# A minibinder for the strands and loops of a Lachnoclostridium lipoprotein

A tryptophan on one of the target's strands marked the binding site, with other aromatic and aliphatic side chains nearby and several acidic residues around them. The target was a SmpA/OmlA domain-containing lipoprotein from an unclassified Lachnoclostridium, possibly just one domain of it, and the binder was a helical protein of 63 residues. All structures and binding outcomes here were computed, and none was measured.

Target sequence: MAGARWKGLLLVCSVACLLSGCAHPDSRILAEVLLTEVEHVEDDSGNLKELMQLPGMTDQETADLLGGGEENWTEDKRFYIGRIYHTELYGESCSVFTACGEDIGRTVESVSVWVADGEREVTEEEVQLWLERLSETMDSQPFSEYQSVESGARSWKWVKGEMAASMYRMKDILTISFQPAAGGLV

Starting binder: MSELEELLEFVKKNTPPDDPSLISLLDYVDDNDDEDDEEEYADVLYQLYRKFPPLIRYYKRRR

Folding the sequences together gives this model.
Amino acid sequence: MAGARWKGLLLVCSVACLLSGCAHPDSRILAEVLLTEVEHVEDDSGNLKELMQLPGMTDQETADLLGGGEENWTEDKRFYIGRIYHTELYGESCSVFTACGEDIGRTVESVSVWVADGEREVTEEEVQLWLERLSETMDSQPFSEYQSVESGARSWKWVKGEMAASMYRMKDILTISFQPAAGGLV
Amino acid sequence: MSELEELLEFVKKNTPPDDPSLISLLDYVDDNDDEDDEEEYADVLYQLYRKFPPLIRYYKRRR
Repeated sequence: MAGARWKGLLLVCSVACLLSGCAHPDSRILAEVLLTEVEHVEDDSGNLKELMQLPGMTDQETADLLGGGEENWTEDKRFYIGRIYHTELYGESCSVFTACGEDIGRTVESVSVWVADGEREVTEEEVQLWLERLSETMDSQPFSEYQSVESGARSWKWVKGEMAASMYRMKDILTISFQPAAGGLV
Repeated sequence: MSELEELLEFVKKNTPPDDPSLISLLDYVDDNDDEDDEEEYADVLYQLYRKFPPLIRYYKRRR
């Protein structure tokens, strides 16, 4: 028997339950809960991956998913921009701005997450922490980094599949954006 | 300098020059700036608000 120190009996039930679960919804739900407890860090990203799904949804779909959201209009109230949501990411309060197109469904074209809006200090340690969080979420290091000589504004860019992400820091403003990559076009 | 021109210069200074949103905005401005139209002025502001919300909010809070 070829190298049959068979330890394939490891924890067969976890994987077998998943395979059997494909045939039975109840078993699949139970196995999913167990795997979520072990493999996923459910509270680490908060809703970051959920926010990445917003581009391409209709405006109403984002409101249904996230719960309401405040309508955001231009100051003269002539143009609808999108919605403002308040959420938490990694236990930190954030404002989330959607930017919608002019189609009937007001399809979301991009999402901007405001981690800091200039009312508190943003440290270099916090910037590095968010770089790590985004690099982990996008499964890569940023492919581009920019710094303005005049203002000291900094930006970083990632791409994963059809999604582009960026992070922007200017003094005590720190934001993250998601939008469709190249094919989605700005 | 008008408020729109100030916002445009602020966005240009603080955005990478190869940023697709910046390139698209500047192309849009070139097409609409020559018409000297109040509706086109408002539409350019709308494009600024939509494409650069962090920068516009920072600018307005500091001004």

In the starting model, the binder's helix 4 lay across that tryptophan, Trp114, and the target's Met170 and Ile173. Helix 3 met the target's Phe79 and Ile81, while helix 1 and the following loop reached its Ser151 and Tyr146. Every mutation below was made in the binder, on the best design so far.

## The aromatic contacts and their neighbors

The variant combining threonine 15 to phenylalanine, proline 16 to glutamine and tyrosine 46 to valine was predicted to bind on par with the starting design. The binder's Pro16 had rested against the target's Tyr146, which Thr15 only grazed, and Tyr46 had covered the target's Phe79 and Glu102. Valine offered less reach than tyrosine, but the variant could not be placed reliably, leaving its contacts unknown. It was not kept.

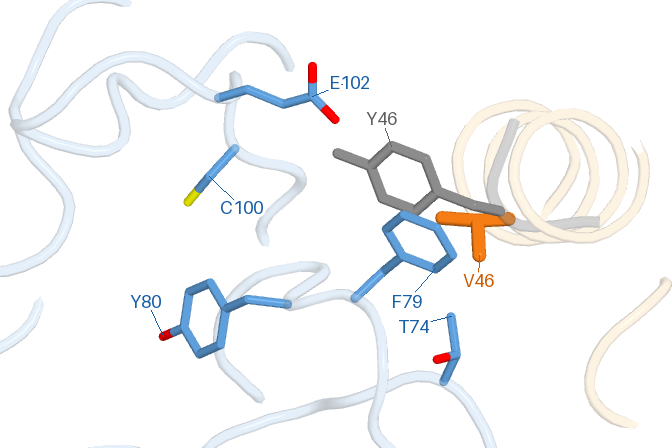
Tyrosine 46 to valine, laid onto the earlier design's pose near target Thr74, Phe79 and Glu102, with the old side chain gray, the new one orange and target residues blue. Dashes in these pictures mark polar contacts in a single prediction; a bond that most other predictions lack is treated as absent in the text.

For aspartate 43 to glutamate, leucine 55 to methionine and tyrosine 58 to lysine, the computed effect on binding was unfavorable. The binder's Asp43 had skimmed the target's Phe79, and Leu55 had leaned on its Tyr168. Tyr58 had lain against the target's Met170 and Ile173 and hydrogen-bonded to its Lys171. A new lysine might have repelled Lys171, although three simultaneous mutations and no dependable pose left that a guess. The starting design stayed.

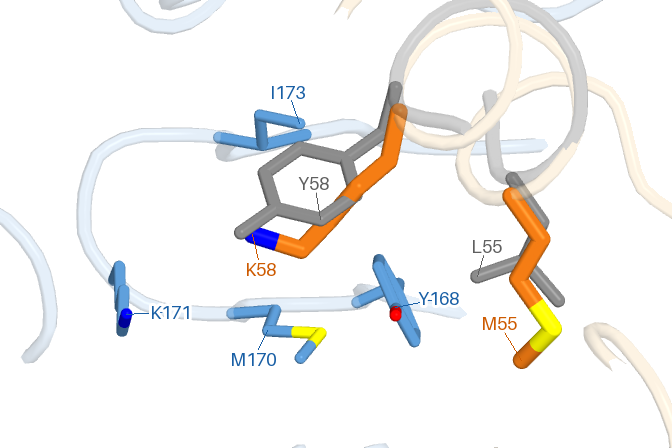
Tyrosine 58 to lysine and leucine 55 to methionine, with target Tyr168, Met170, Lys171 and Ile173.

With aspartate 19 to glutamate and tyrosine 46 to leucine, the modelled complex held about as tightly as before. The binder's Asp19 had formed a salt bridge with the target's Lys157, and glutamate preserved the charge, while leucine replaced the ring beside the target's Phe79 with a smaller hydrophobic group. The pose was too uncertain to show whether either contact survived, and neither mutation was retained.

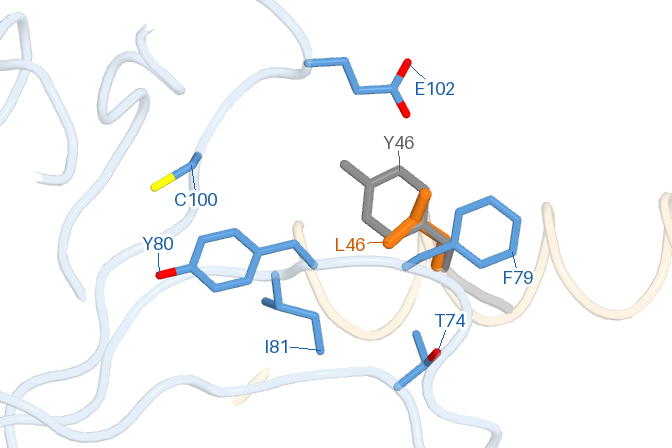
Tyrosine 46 to leucine, with target Phe79, Ile81 and Glu102.

After proline 53 to asparagine and arginine 61 to asparagine, predicted binding was essentially unchanged. The binder's Pro53 had only brushed the target's Ser112 and Trp114, whereas Asn53 hydrogen-bonded to its Asn72 and touched Ile81. Short, neutral Asn61 gave up arginine's salt bridges to the target's Asp117 and Glu119.

Elsewhere, the binder's Pro54 gained the target's Phe97, Tyr49 and Leu55 lost their packing, and Glu3 approached the target's like-charged Glu75. Gains and losses may have cancelled, and the variant was set aside.

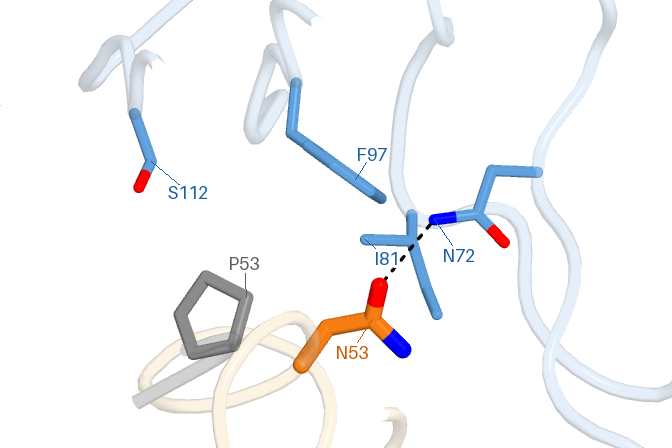
Proline 53 to asparagine, with target Asn72, Ile81, Phe97 and Ser112.

The variant carrying asparagine 14 to aspartate and arginine 62 to glutamine was expected to bind much like the starting design. The binder's Asn14 had hydrogen-bonded to the target's Ser151 and touched Met170, while Arg62 had no lasting partner. Aspartate kept asparagine's size but lost its side-chain hydrogen-bond donor. No trustworthy pose showed the consequences, and the starting design remained.

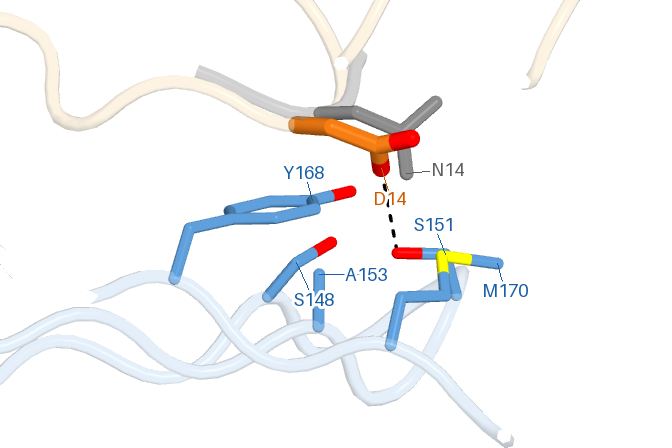
Asparagine 14 to aspartate, with target Ser151, Tyr168 and Met170.

## The surface around Trp114

Arginine 50 to lysine and proline 54 to leucine were evaluated together, and the prediction was strongly favorable. The binder's Lys50 preserved arginine's salt bridge to the target's Glu109 and added a hydrogen bond to the backbone of Cys100. Leu54 kept proline's contacts with the target's Trp114 and Thr175 and also reached Phe97.

Leucine plausibly covered this aromatic surface more fully, and it supplied the backbone amide hydrogen that proline lacks. Neither mutation was tested alone, so the credit belonged to the pair. Both were carried forward.

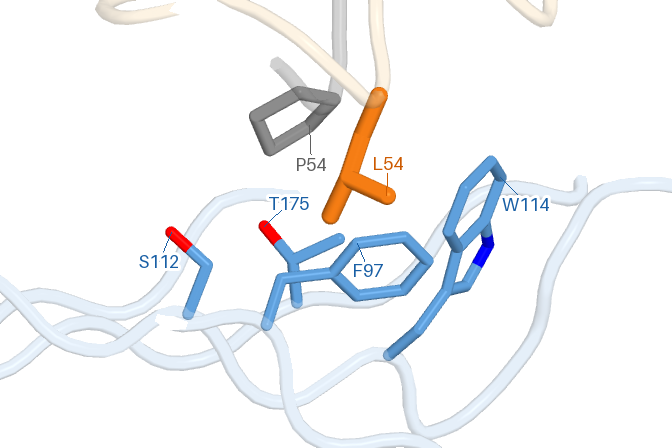
Proline 54 to leucine, with target Phe97, Trp114 and Thr175.

## The Phe79 and Met170 patches

With alanine 42 to phenylalanine and tyrosine 58 to arginine, the complex was predicted to hold far less tightly than that of the best design so far. The binder's Ala42 had been at the fringe of the target's Arg78 and Phe79, and Tyr58 had covered its Met170 and Ile173. The new ring might have crowded the first site, or arginine might have been unwelcome near the target's Lys171, as suspected for lysine. No reliable pose distinguished these possibilities, and both mutations were dropped.

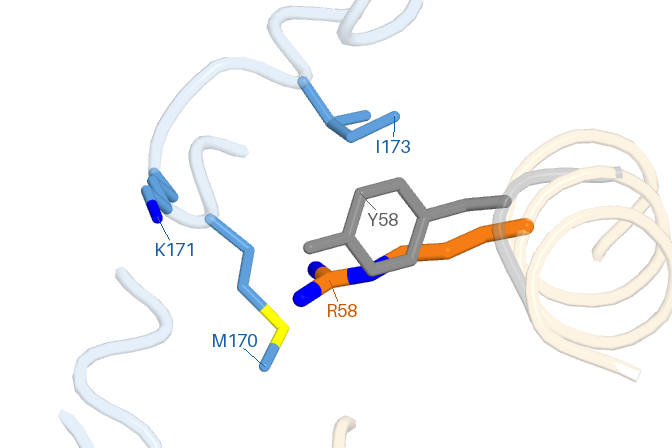
Tyrosine 58 to arginine, with target Met170, Lys171 and Ile173.

Following aspartate 43 to tyrosine and tyrosine 49 to phenylalanine, computed binding improved. Where the binder's Asp43 had hardly reached the target's Phe79, Tyr43 settled against Phe79 and Glu102 and hydrogen-bonded to the latter. Phe49 lost tyrosine's contact with the target's Thr74 and only grazed Ile81.

The contacts suggested that position 43 contributed more, since a ring and hydroxyl suited an aromatic and an acidic neighbor better than a carboxylate did. That inference was not tested separately, and both mutations were kept.

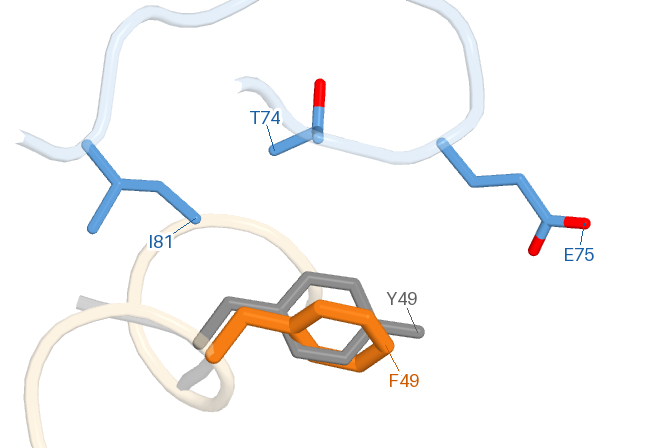
Tyrosine 49 to phenylalanine, with target Thr74, Glu75 and Ile81.

The variant with phenylalanine 49 to arginine, lysine 51 to histidine and tyrosine 58 to glutamate was predicted to bind more strongly than the best design so far. The binder's Arg49 lightly touched the target's Trp73, Thr74 and Glu75 as well as Ile81. His51 brushed the target's Glu109, where lysine had made no persistent contact. Glu58 lay against the target's Met170 and Ile173, while tyrosine had by then engaged only Met170.

The binder's Leu54 and Leu55, however, lost the target's Thr175 and Tyr168, respectively, so the contacts did not clearly explain the gain. Better charge matching, with Arg49 near the target's Glu75 and Glu58 near its Lys171, was possible, though neither formed a salt bridge. All three mutations were carried forward.

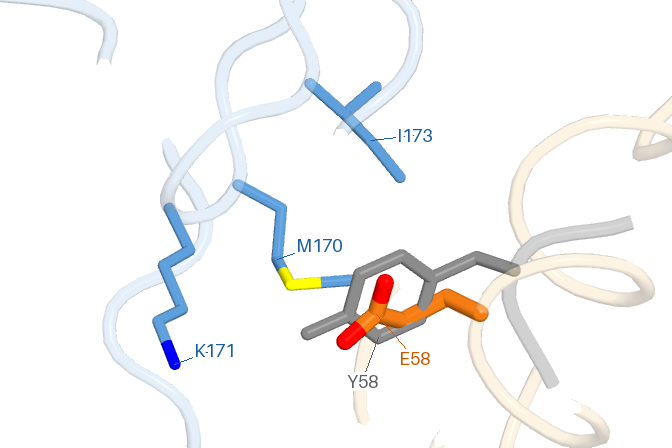
Tyrosine 58 to glutamate, with target Met170, Lys171 and Ile173.

## The charged loops

The computed verdict on glutamate 39 to aspartate, glutamate 40 to valine and arginine 61 to lysine was neutral. The binder's Asp39 formed a salt bridge with the target's Arg78, which glutamate had scarcely reached. Lys61 kept the bridge to the target's Glu119 and traded packing against Gly118 for a hydrogen bond to its backbone. Position 40 stayed clear of the target. The extra polar contacts, perhaps offset by competition with water, did not earn the variant a place.

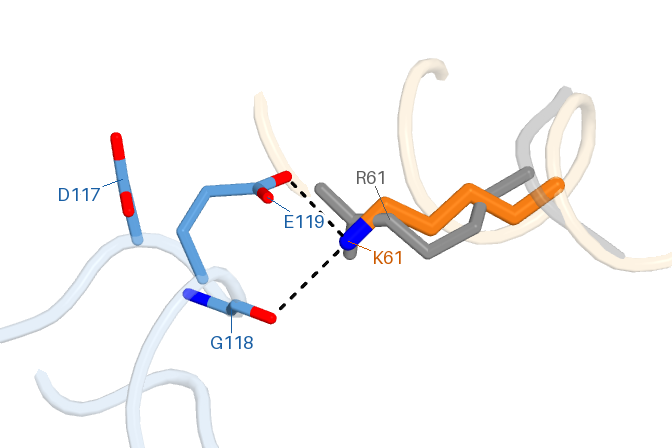
Arginine 61 to lysine, with target Asp117, Gly118 and Glu119.

With lysine 12 to arginine, valine 29 to alanine and arginine 57 to lysine, the modelled complex was about as tight as that of the best design so far. The binder's Arg12 gained a salt bridge to the target's Glu150, Lys57 preserved those to Asp117 and Glu119, and position 29 remained outside the interface. Possibly offsetting the gain, the binder's Glu9 came close to Glu150 and Asn14 lost its hydrogen bond to the target's Ser151. The variant was not adopted.

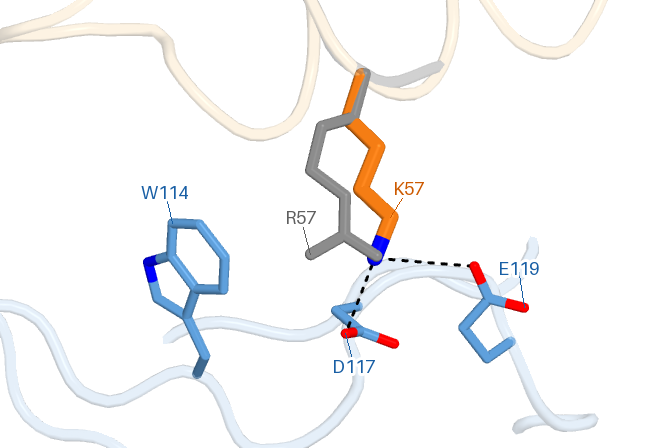
Arginine 57 to lysine, with target Trp114, Asp117 and Glu119.

After glutamate 39 to aspartate, arginine 57 to lysine and arginine 61 to lysine, predicted binding stayed level. The binder's Asp39 again paired with the target's Arg78. Both lysines retained the arginines' salt bridges and donated hydrogen bonds to the target's backbone, at Asp117 and Gly118. This acidic loop appeared to accept either positive side chain, and the design was left as it stood.

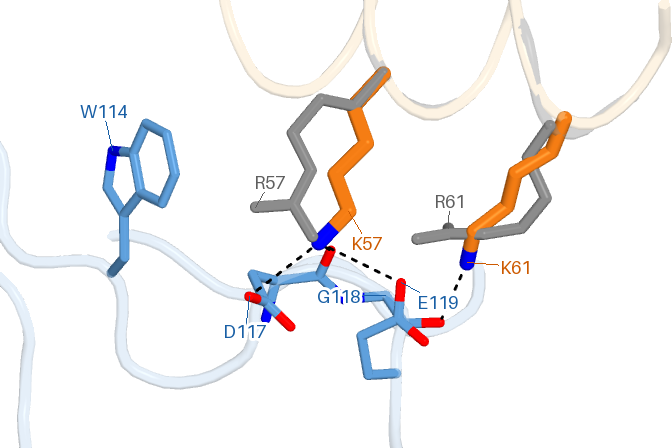
Arginine 57 to lysine and arginine 61 to lysine, with target Asp117, Gly118 and Glu119.

The variant with only lysine 12 to arginine and arginine 57 to lysine was expected to match the best design so far in binding. The binder's Arg12 reached the target's Glu150, and Lys57 held both salt bridges while shifting its packing from the target's Asp117 to Glu119. Even without the earlier disturbance at the binder's Glu9 and Asn14, the added bridge brought no evident benefit, and the pair was not kept.

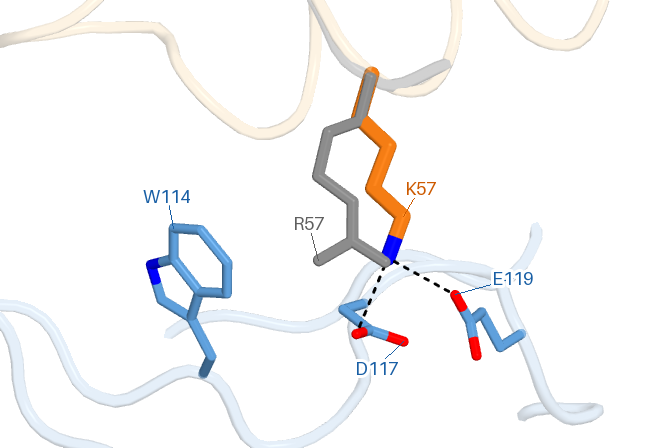
Arginine 57 to lysine, with target Trp114, Asp117 and Glu119.

## The center and rim of the interface

For arginine 49 to lysine, proline 53 to arginine and glutamate 58 to methionine, the predicted effect on binding was unfavorable. The binder's Lys49 remained peripheral and no longer brushed the target's Trp73. Arg53 kept proline's contact with the target's Trp114, added Phe97 and hydrogen-bonded to Asn72. Met58 covered the target's Met170 and Ile173 as glutamate had.

Farther away, the binder's Lys13 lost a backbone hydrogen bond to the target's Ser151, and Tyr46 parted from its Glu102. Bulk at position 53 may have shifted the binder, or the negative charge at 58 may have been missed. The variant was rejected.

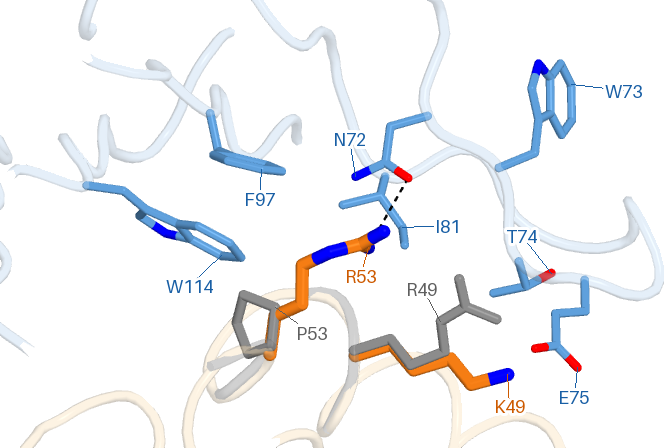
Arginine 49 to lysine and proline 53 to arginine, with target Asn72, Trp73, Phe97 and Trp114.

With lysine 12 to arginine and glutamate 40 to valine, the complex was computed to hold about as tightly as before. The binder's Arg12 once more bridged to the target's Glu150, Val40 found no partner, and Arg49 settled against the target's Glu75. These peripheral additions seemed to count for little, and neither mutation was retained.

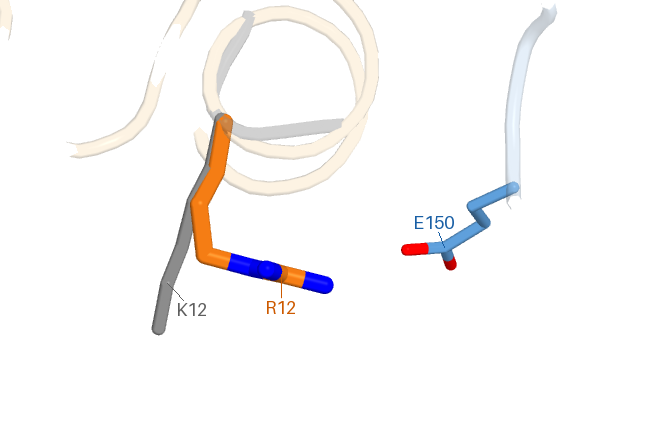
Lysine 12 to arginine, with target Glu150.

Following glutamate 6 to lysine and glutamate 39 to aspartate, modelled binding was about the same. The binder's position 6 had no stable target contact with either charge, leaving Asp39's salt bridge to the target's Arg78 as the only new interaction. That bridge again gave no apparent advantage, and the variant was not kept.

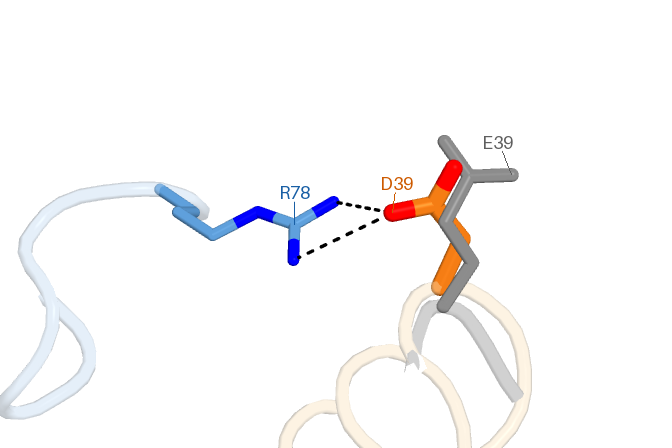
Glutamate 39 to aspartate, with target Arg78.

## What this target wants from a binder

The best design overall carried Tyr43, Arg49, Lys50, His51, Leu54 and Glu58. It was predicted to bind far better than the starting design, with a confidently modelled interface.

Final binder: MSELEELLEFVKKNTPPDDPSLISLLDYVDDNDDEDDEEEYAYVLYQLRKHFPLLIREYKRRR

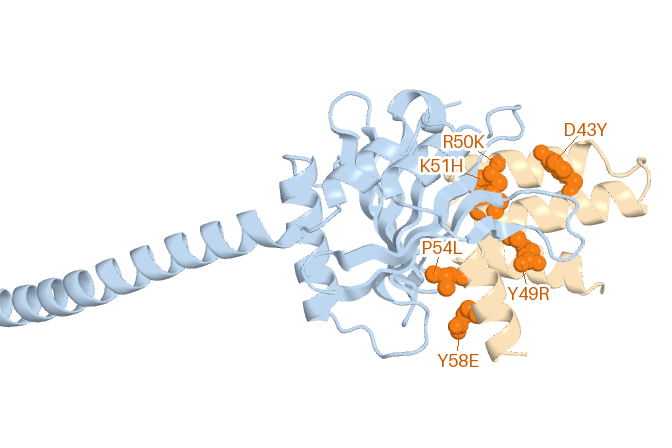
The whole final complex, with the target pale blue, the binder pale orange and side chains that differ from the start as orange spheres.

The predictions favored a hydrophobic side chain at binder position 54, where leucine finally touched the target's Trp114, Asp117 and Ile173. It came paired with lysine at 50, which lay across the target's Ile81 and Ala99 and reached Cys100 and Glu109. Tyrosines at binder positions 43 and 46 covered the target's Phe79 and Glu102, and glutamate at 58 sat over its Met170 and Ile173. Each retained mutation arrived with others, so individual contributions remained uncertain.

Around this core, binder positions 57 and 61 accepted arginine or lysine opposite the target's Asp117 and Glu119. The binder's Lys13 and Asn14 held the target's Glu150, Ser151 and Tyr168, while Pro16 and Pro17 rested on its Tyr146. The binder's Asp18 and Glu38 paired with the target's Lys157 and Arg78.

The predictions argued most consistently against a positive charge at binder position 58. More tentatively, they disfavored methionine there, phenylalanine at 42 and arginine at 53. Extra salt bridges from positions 12 and 39 offered no computed gain, whereas the two sets of mutations that enlarged contact with the target's aromatic patches, at 54 and 43, while leaving the size of position 53 alone, both improved predicted binding.